Client: My target is a DUF3805 domain-containing protein from Vibrio, possibly just one domain of it, and my binder is a nanobody.

Target: MSQYVHDGWSISLKNEWHSDNDENLVSFYDPQGHGVLQVSSYTKNTLVTESDLKELAREHIEAGARFKSYEQSGSQVITLAFGFDGIFWQYWYISIGSSALVVTYNCAEEDRNIEIESVKSMVSTIKAT

Starting nanobody: QVQLVESGGGLVQAGGSLRLSCAASGSISSIFSMGWYRQAPGKQRELVAVIFYTGFTLYADSVEGRSTISSDNAKNTVYLQLSSLKPEDTAVYYCNAELISKRRYEGIQDYWGQGTQVTVSS

Predicted complex (target, then binder):
Amino acid sequence: MSQYVHDGWSISLKNEWHSDNDENLVSFYDPQGHGVLQVSSYTKNTLVTESDLKELAREHIEAGARFKSYEQSGSQVITLAFGFDGIFWQYWYISIGSSALVVTYNCAEEDRNIEIESVKSMVSTIKAT
Amino acid sequence: QVQLVESGGGLVQAGGSLRLSCAASGSISSIFSMGWYRQAPGKQRELVAVIFYTGFTLYADSVEGRSTISSDNAKNTVYLQLSSLKPEDTAVYYCNAELISKRRYEGIQDYWGQGTQVTVSS
């Protein structure tokens, strides 16, 4: 595991995973893997609330996607998954102080169970820095 | 390939208003979000406002209550209305778009415009 640090947050990555930073969008992937894990951050002036996270996820929740809500390392998290047009998606909406992180993983639907547990273990390490 | 073109910048007196526009063109896939960032000289680029495909919006504190972001999805265009402008709002304003790809390793793709100058005189 190696730590990747961005402005205001960090994640621990498994050794096989590489990072690609494009300003507000960071991508993580295993070159021999199946999908991509990405983080977009949006900073506002006040604390990001669970209500803000639910608004970000609103269309998926209204479409009937099952979601889970929990805390990790002092941050609120909403997570959900869905399939669309042969692509599997897993979303995490994470509050870190005044920043909302939109974290996504996608891969081919037939690959949805191959690396998702590794991805979840990495996402569980996201915290404020 | 996607291009973002900003317009509507210029010189305005304090207390005035401006409307910024950003049109996306090219091979437009599904839009996840469109938004506005700004960068004053010697400062880091900061969020001003973002609108998500759900219609949900987020605003930076410095412009909350003084700005409205809206979109015209048929034209792939986002607008930022700024009012009660202050000298502190002087910056280059950049349009950003995040698009959803249908391919592995492409995921969400990030695109930026070249910027439009907004100058607020006292």

Numbering runs sequentially along each chain, without an antibody scheme. How does the nanobody sit?

Consultant: All the structures and binding outcomes here are computed by a model, not measured. CDR2 lies against target Y42 and a helical stretch from D52 to E59. CDR1 rests on target Y91 and V102, while CDR3 crosses the strands at Q38, S40 and W89. The framework reaches target E23, N24 and N45. Each candidate is compared with the reference, the best design so far.

Client: Take F56R. Binder F56 packs against target D52, E55 and L56.

Consultant: Computed binding drops sharply, with no reliable docking. Despite the nearby acids, this spot probably wants a ring more than a positive charge.

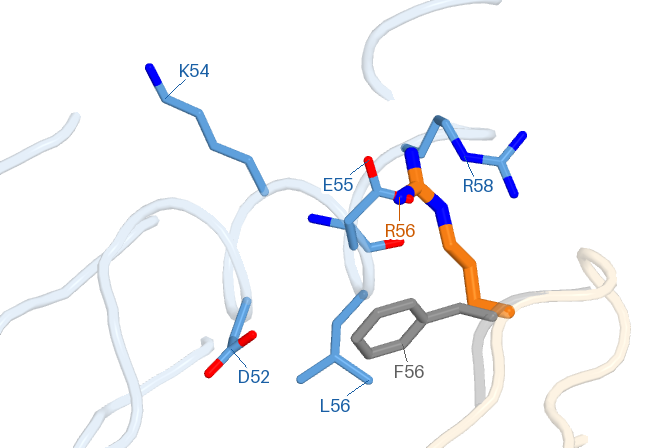
F56R overlaid on the reference pose near target D52, E55 and L56, with the old side chain gray, the new orange and target residues blue. The close-ups each come from a single predicted structure, whose polar contacts are dashed; a bond that most other predictions lack is treated as absent in the text.

Client: What about S33N+Y59F? The old residues only graze target Y42 and K44, respectively.

Consultant: Predicted binding holds level, so the reference stays. Binder N33 hydrogen-bonds to target Y42, but binder R45 loses its salt bridge to target E23. Gains and losses may cancel.

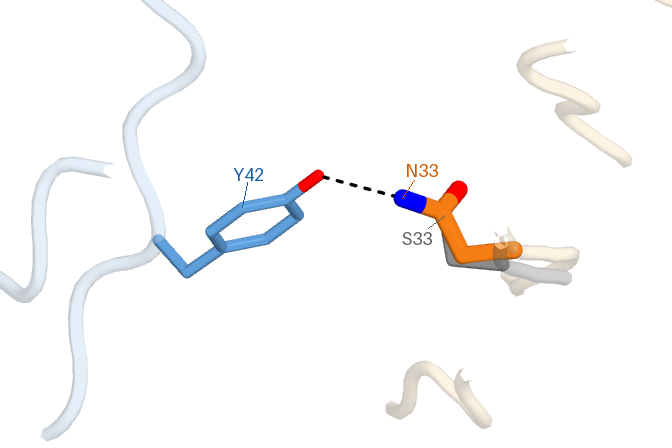
S33N beside target Y42.

Client: And T54N+L58I? Binder T54 touches target E59 and makes a backbone hydrogen bond to R58; binder L58 rests on target Y42.

Consultant: Computed binding goes up greatly, making this the reference. Binder N54 adds hydrogen bonds to target E59 and the E55 backbone, while binder I58 touches both Y42 and K44. Binder Y59 also pairs backbone to backbone with target N45. Either swap could be responsible.

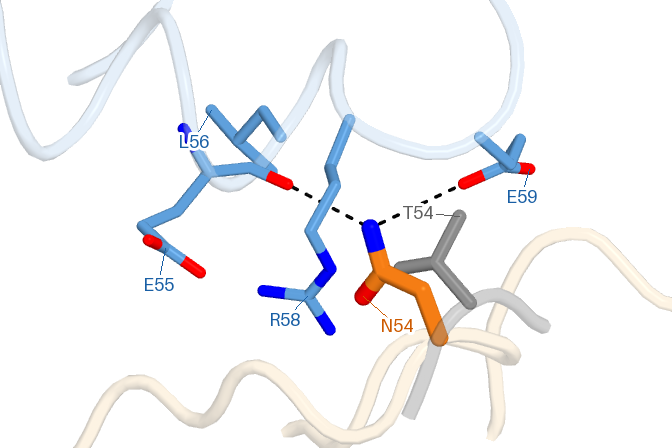
T54N among target E55, L56, R58 and E59.

Client: How does N54Y+G107S fare? Binder N54 has those helix bonds, and G107 brushes target V36, Q38, W89 and N106.

Consultant: The pair is predicted to weaken binding severely, and the placement becomes uncertain. Tyrosine may disrupt the amide's bonds, or serine may crowd the strands.

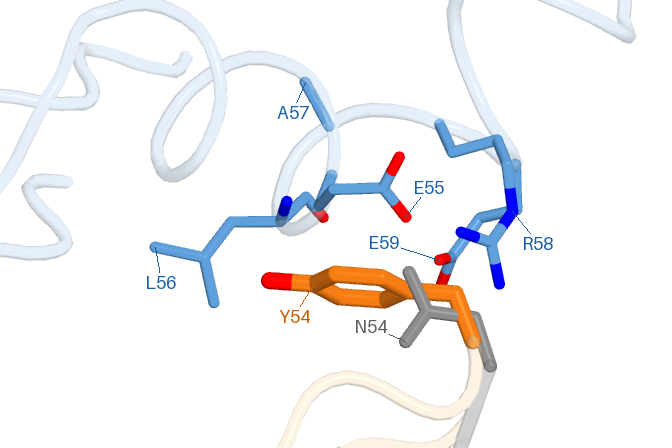
N54Y overlaid on the reference pose by target E55, R58 and E59.

Client: Consider I108T. Binder I108 hydrogen-bonds through its backbone to target Q38.

Consultant: Computed binding falls steeply, leaving no dependable arrangement. Threonine has the same backbone, so that contact doesn't explain it; the larger nonpolar side chain may support the loop.

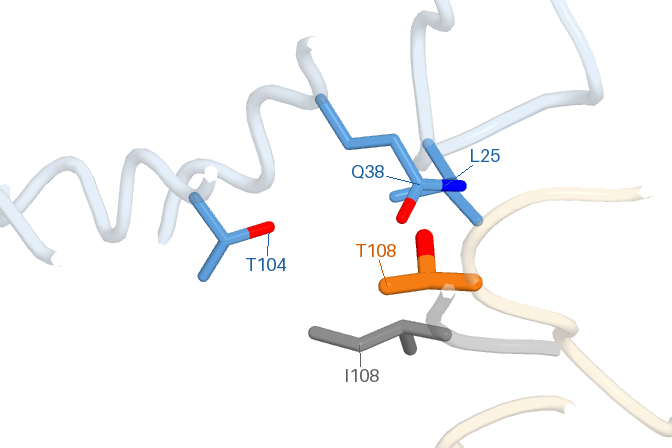
I108T overlaid on the reference pose near target L25, Q38 and T104.

Client: What happens with F52L+G107F? Binder F52 lies on target Y42 and L56, and G107 skims the strands.

Consultant: Predicted binding is far weaker, and the model cannot settle on a complex. Removing one ring could leave a gap, and adding the other could cause crowding.

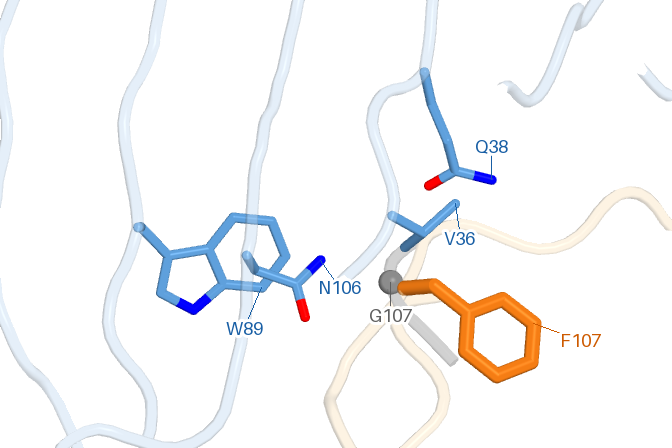
G107F near target V36, Q38, W89 and N106.

Client: And V50W, where the valine sits against target Y42?

Consultant: That is expected to weaken binding greatly, with no trustworthy fit. Tryptophan is probably too large for the space.

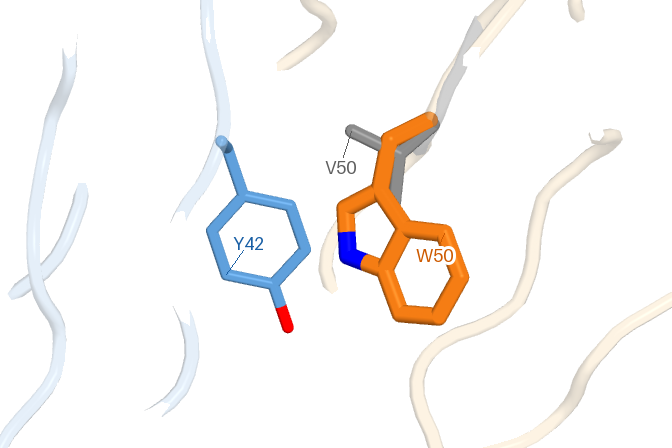
V50W overlaid on the reference pose beside target Y42.

Client: Take S33K+Y59F. Binder S33 grazes target Y42, and Y59 now has its backbone bond to target N45.

Consultant: Computed binding goes down a long way. Binder K33 leans on target Y42, but the bond to N45 disappears, as does binder E98's bond to target S40. Lysine's length may displace neighbors, though either swap could contribute.

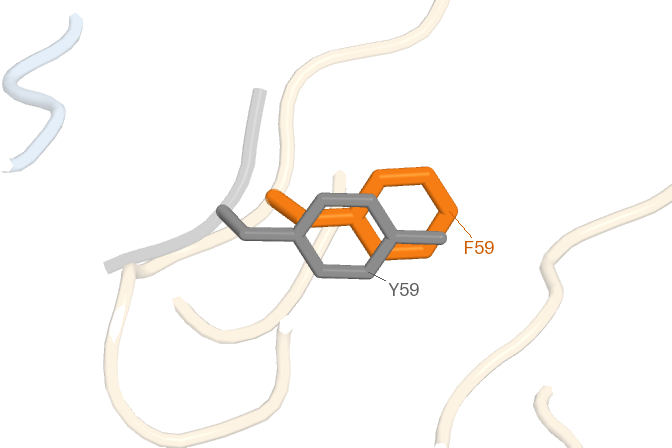
Y59F, with no target residue close enough to draw.

Client: What of F56L, replacing the ring on target D52, E55 and L56?

Consultant: A large fall in computed binding follows, without a credible pose. Since both leucine and arginine fare poorly, the flat aromatic shape seems to matter.

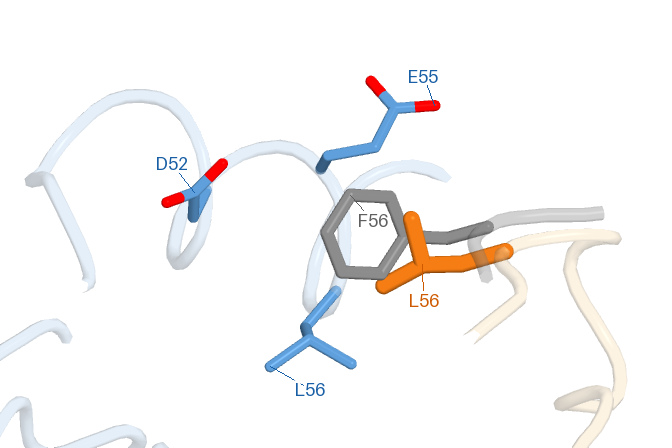
F56L beside target D52, E55 and L56.

Client: And S33N alone, at the serine skimming target Y42?

Consultant: It is predicted to strengthen binding and becomes the reference. The longer amide reaches target Y42 with a hydrogen bond, which likely helps. Earlier, Y59F may have masked the benefit, although the reference also differed.

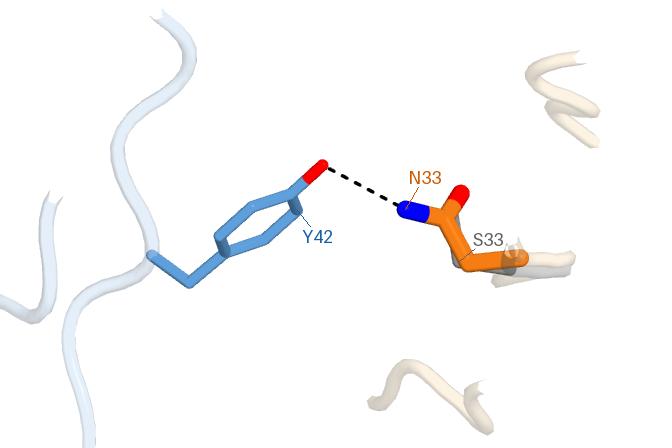
S33N next to target Y42.

Client: How about G55E+I100L? Binder G55 hardly meets target R58, and I100 rests on target W89.

Consultant: Computed binding drops heavily. Binder E55 finds no lasting partner, while L100 still touches target W89. The contacts explain little; losing glycine's flexibility or adding charge near an acidic helix might hurt.

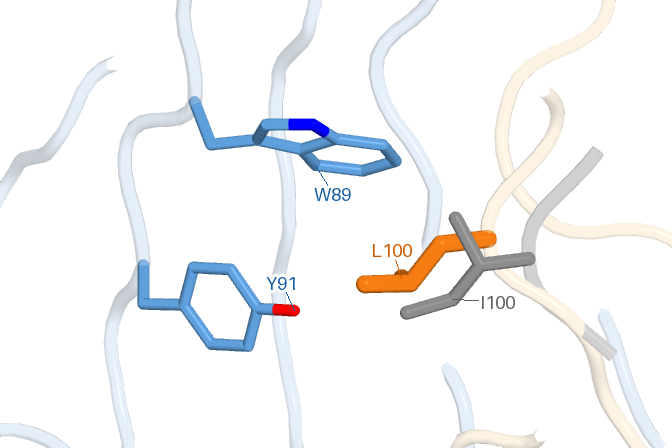
I100L by target W89 and Y91.

Client: Consider I58V. The isoleucine touches target Y42 and K44.

Consultant: This is predicted to weaken binding substantially. Valine keeps both partners, yet binder N54 loses its bond to target E59, and binder Y59 its bond to N45. Isoleucine's extra carbon may keep CDR2 seated.

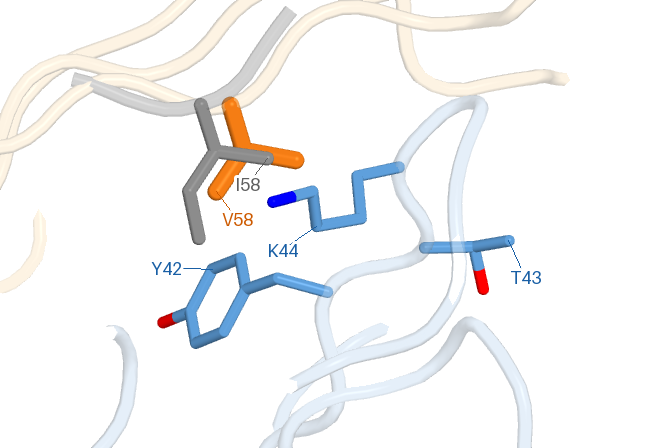
I58V near target Y42, T43 and K44.

Client: What about R104P+Y105G? Binder R104 packs on target I87 and A108, bonds through its backbone to N106 and forms a salt bridge with E110. Binder Y105 touches target H34.

Consultant: Computed binding goes up, and both swaps join the reference. Binder P104 keeps the packing, and G105 takes over the backbone bond to target N106. Proline beside glycine may favor a suitable turn, even without the salt bridge.

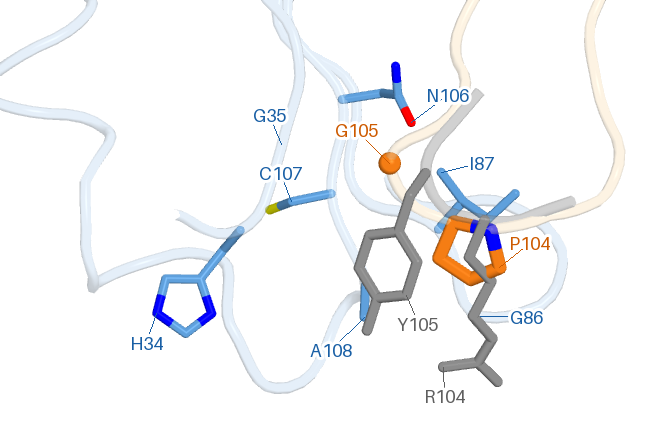
R104P+Y105G near target H34, I87, N106 and A108.

Client: And D110N? Binder D110 rests on target L25, close to target D22.

Consultant: Predicted binding strengthens, so this becomes the reference. Asparagine stays on L25 and hydrogen-bonds to target D22 and N24; binder N96 also bonds to N24. A neutral amide likely turns repulsion between acids into attraction.

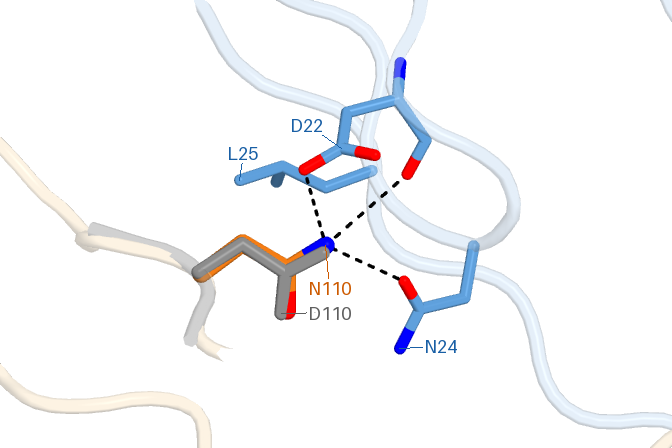
D110N beside target D22, N24 and L25.

Client: Take N33F+G107Y. Binder N33 bonds to target Y42, and G107 lightly touches target V36, Q38, W89 and N106.

Consultant: Computed binding goes down markedly. Binder Y107 packs on target S27, Y29, V36 and Q38, and F33 on Y42. However, the position 33 hydrogen bond is gone, and binder L47 and V50 leave target Y42. The added bulk may pry the surfaces apart.

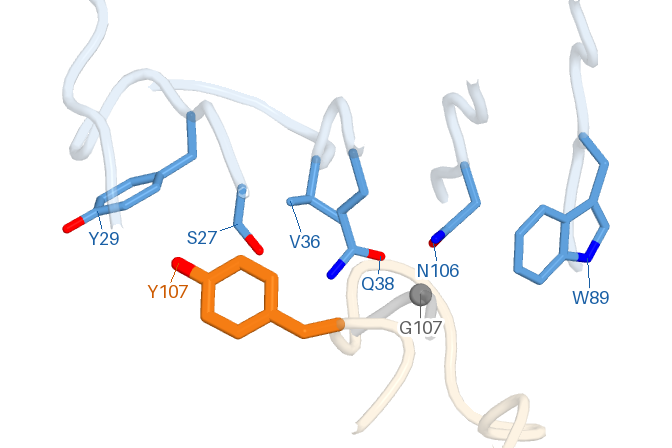
G107Y among target S27, Y29, V36 and Q38.

Client: What does F32Y do? The phenylalanine sits on target V102.

Consultant: Computed binding is essentially unchanged, and the reference stands. Tyrosine keeps that contact, and its hydroxyl apparently adds nothing.

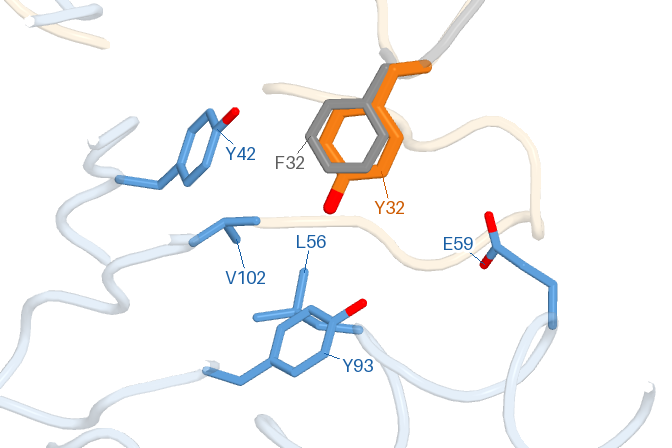
F32Y near target Y42, Y93 and V102.

Client: And G105M, where glycine's backbone bonds to target N106?

Consultant: Predicted binding stays about the same, so glycine remains. Methionine preserves the bond and adds packing on target H34 and G35, suggesting the backbone matters more here.

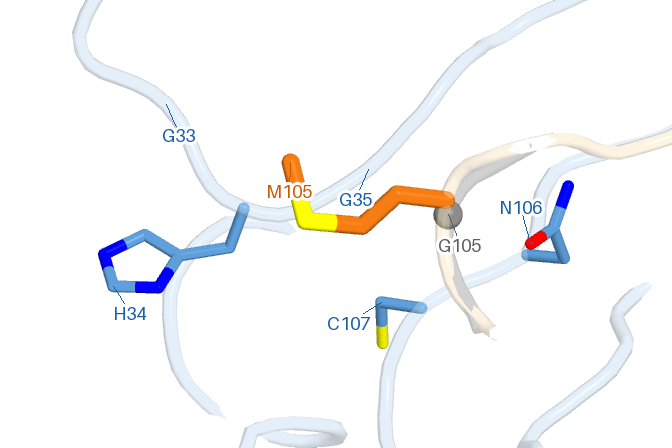
G105M by target H34, G35 and N106.

Client: How about F32N+P104V? Binder F32 touches target V102, and P104 touches target I87 and A108.

Consultant: There is no appreciable change in computed binding, and neither swap is kept. Binder N32 has no steady contact, while V104 retains the packing and adds target C107. Both positions may be tolerant, or the effects may offset.

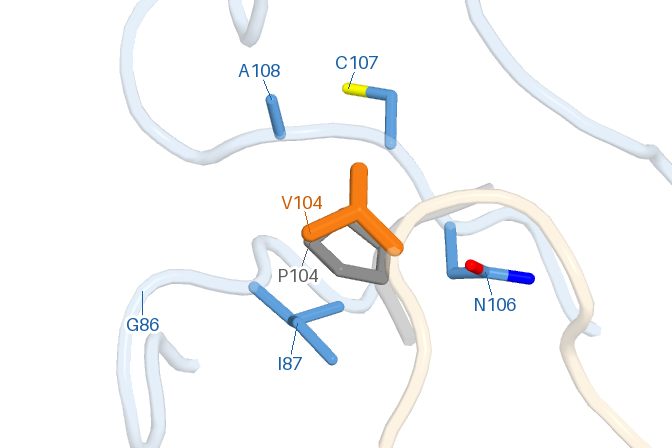
P104V near target I87, C107 and A108.

Client: Which design comes out best overall?

Consultant: The one carrying S33N+T54N+L58I+R104P+Y105G+D110N. It is predicted to bind far more strongly than the start, with a confidently modelled interface.

Final nanobody: QVQLVESGGGLVQAGGSLRLSCAASGSISSIFNMGWYRQAPGKQRELVAVIFYNGFTIYADSVEGRSTISSDNAKNTVYLQLSSLKPEDTAVYYCNAELISKRPGEGIQNYWGQGTQVTVSS

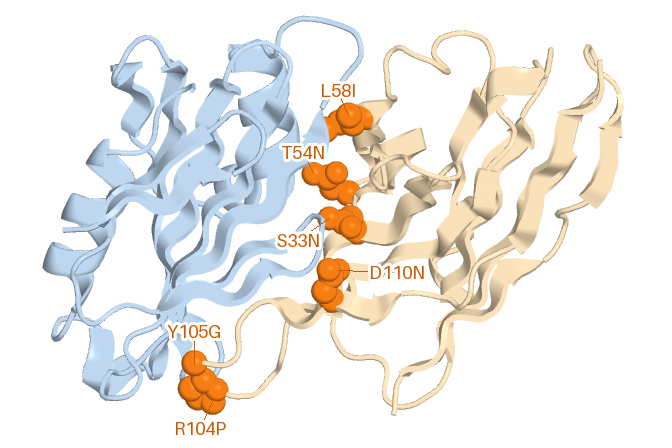
The final complex, with the target pale blue, the binder pale orange and the changed side chains as orange spheres.

Client: So what does this target want?

Consultant: The predictions favor a close fit around target Y42: binder N33 and E98 for hydrogen bonds, with compact V50, aromatic F52 and branched I58 for packing. Against the target helix, they favor aromatic F56 and the amide of N54. Beside target D22, they favor neutral N110 over an acid. Along the strands, they favor keeping nonpolar I108 and a backbone bond to target N106, while binder positions 32, 104 and 105 allow some variety.

They argue against bulk at binder position 50, shrinking 58 or 108, and losing the ring at 56. Large residues at 33, any replacement of G107, and G55E+I100L also look risky, though that evidence comes only from paired swaps.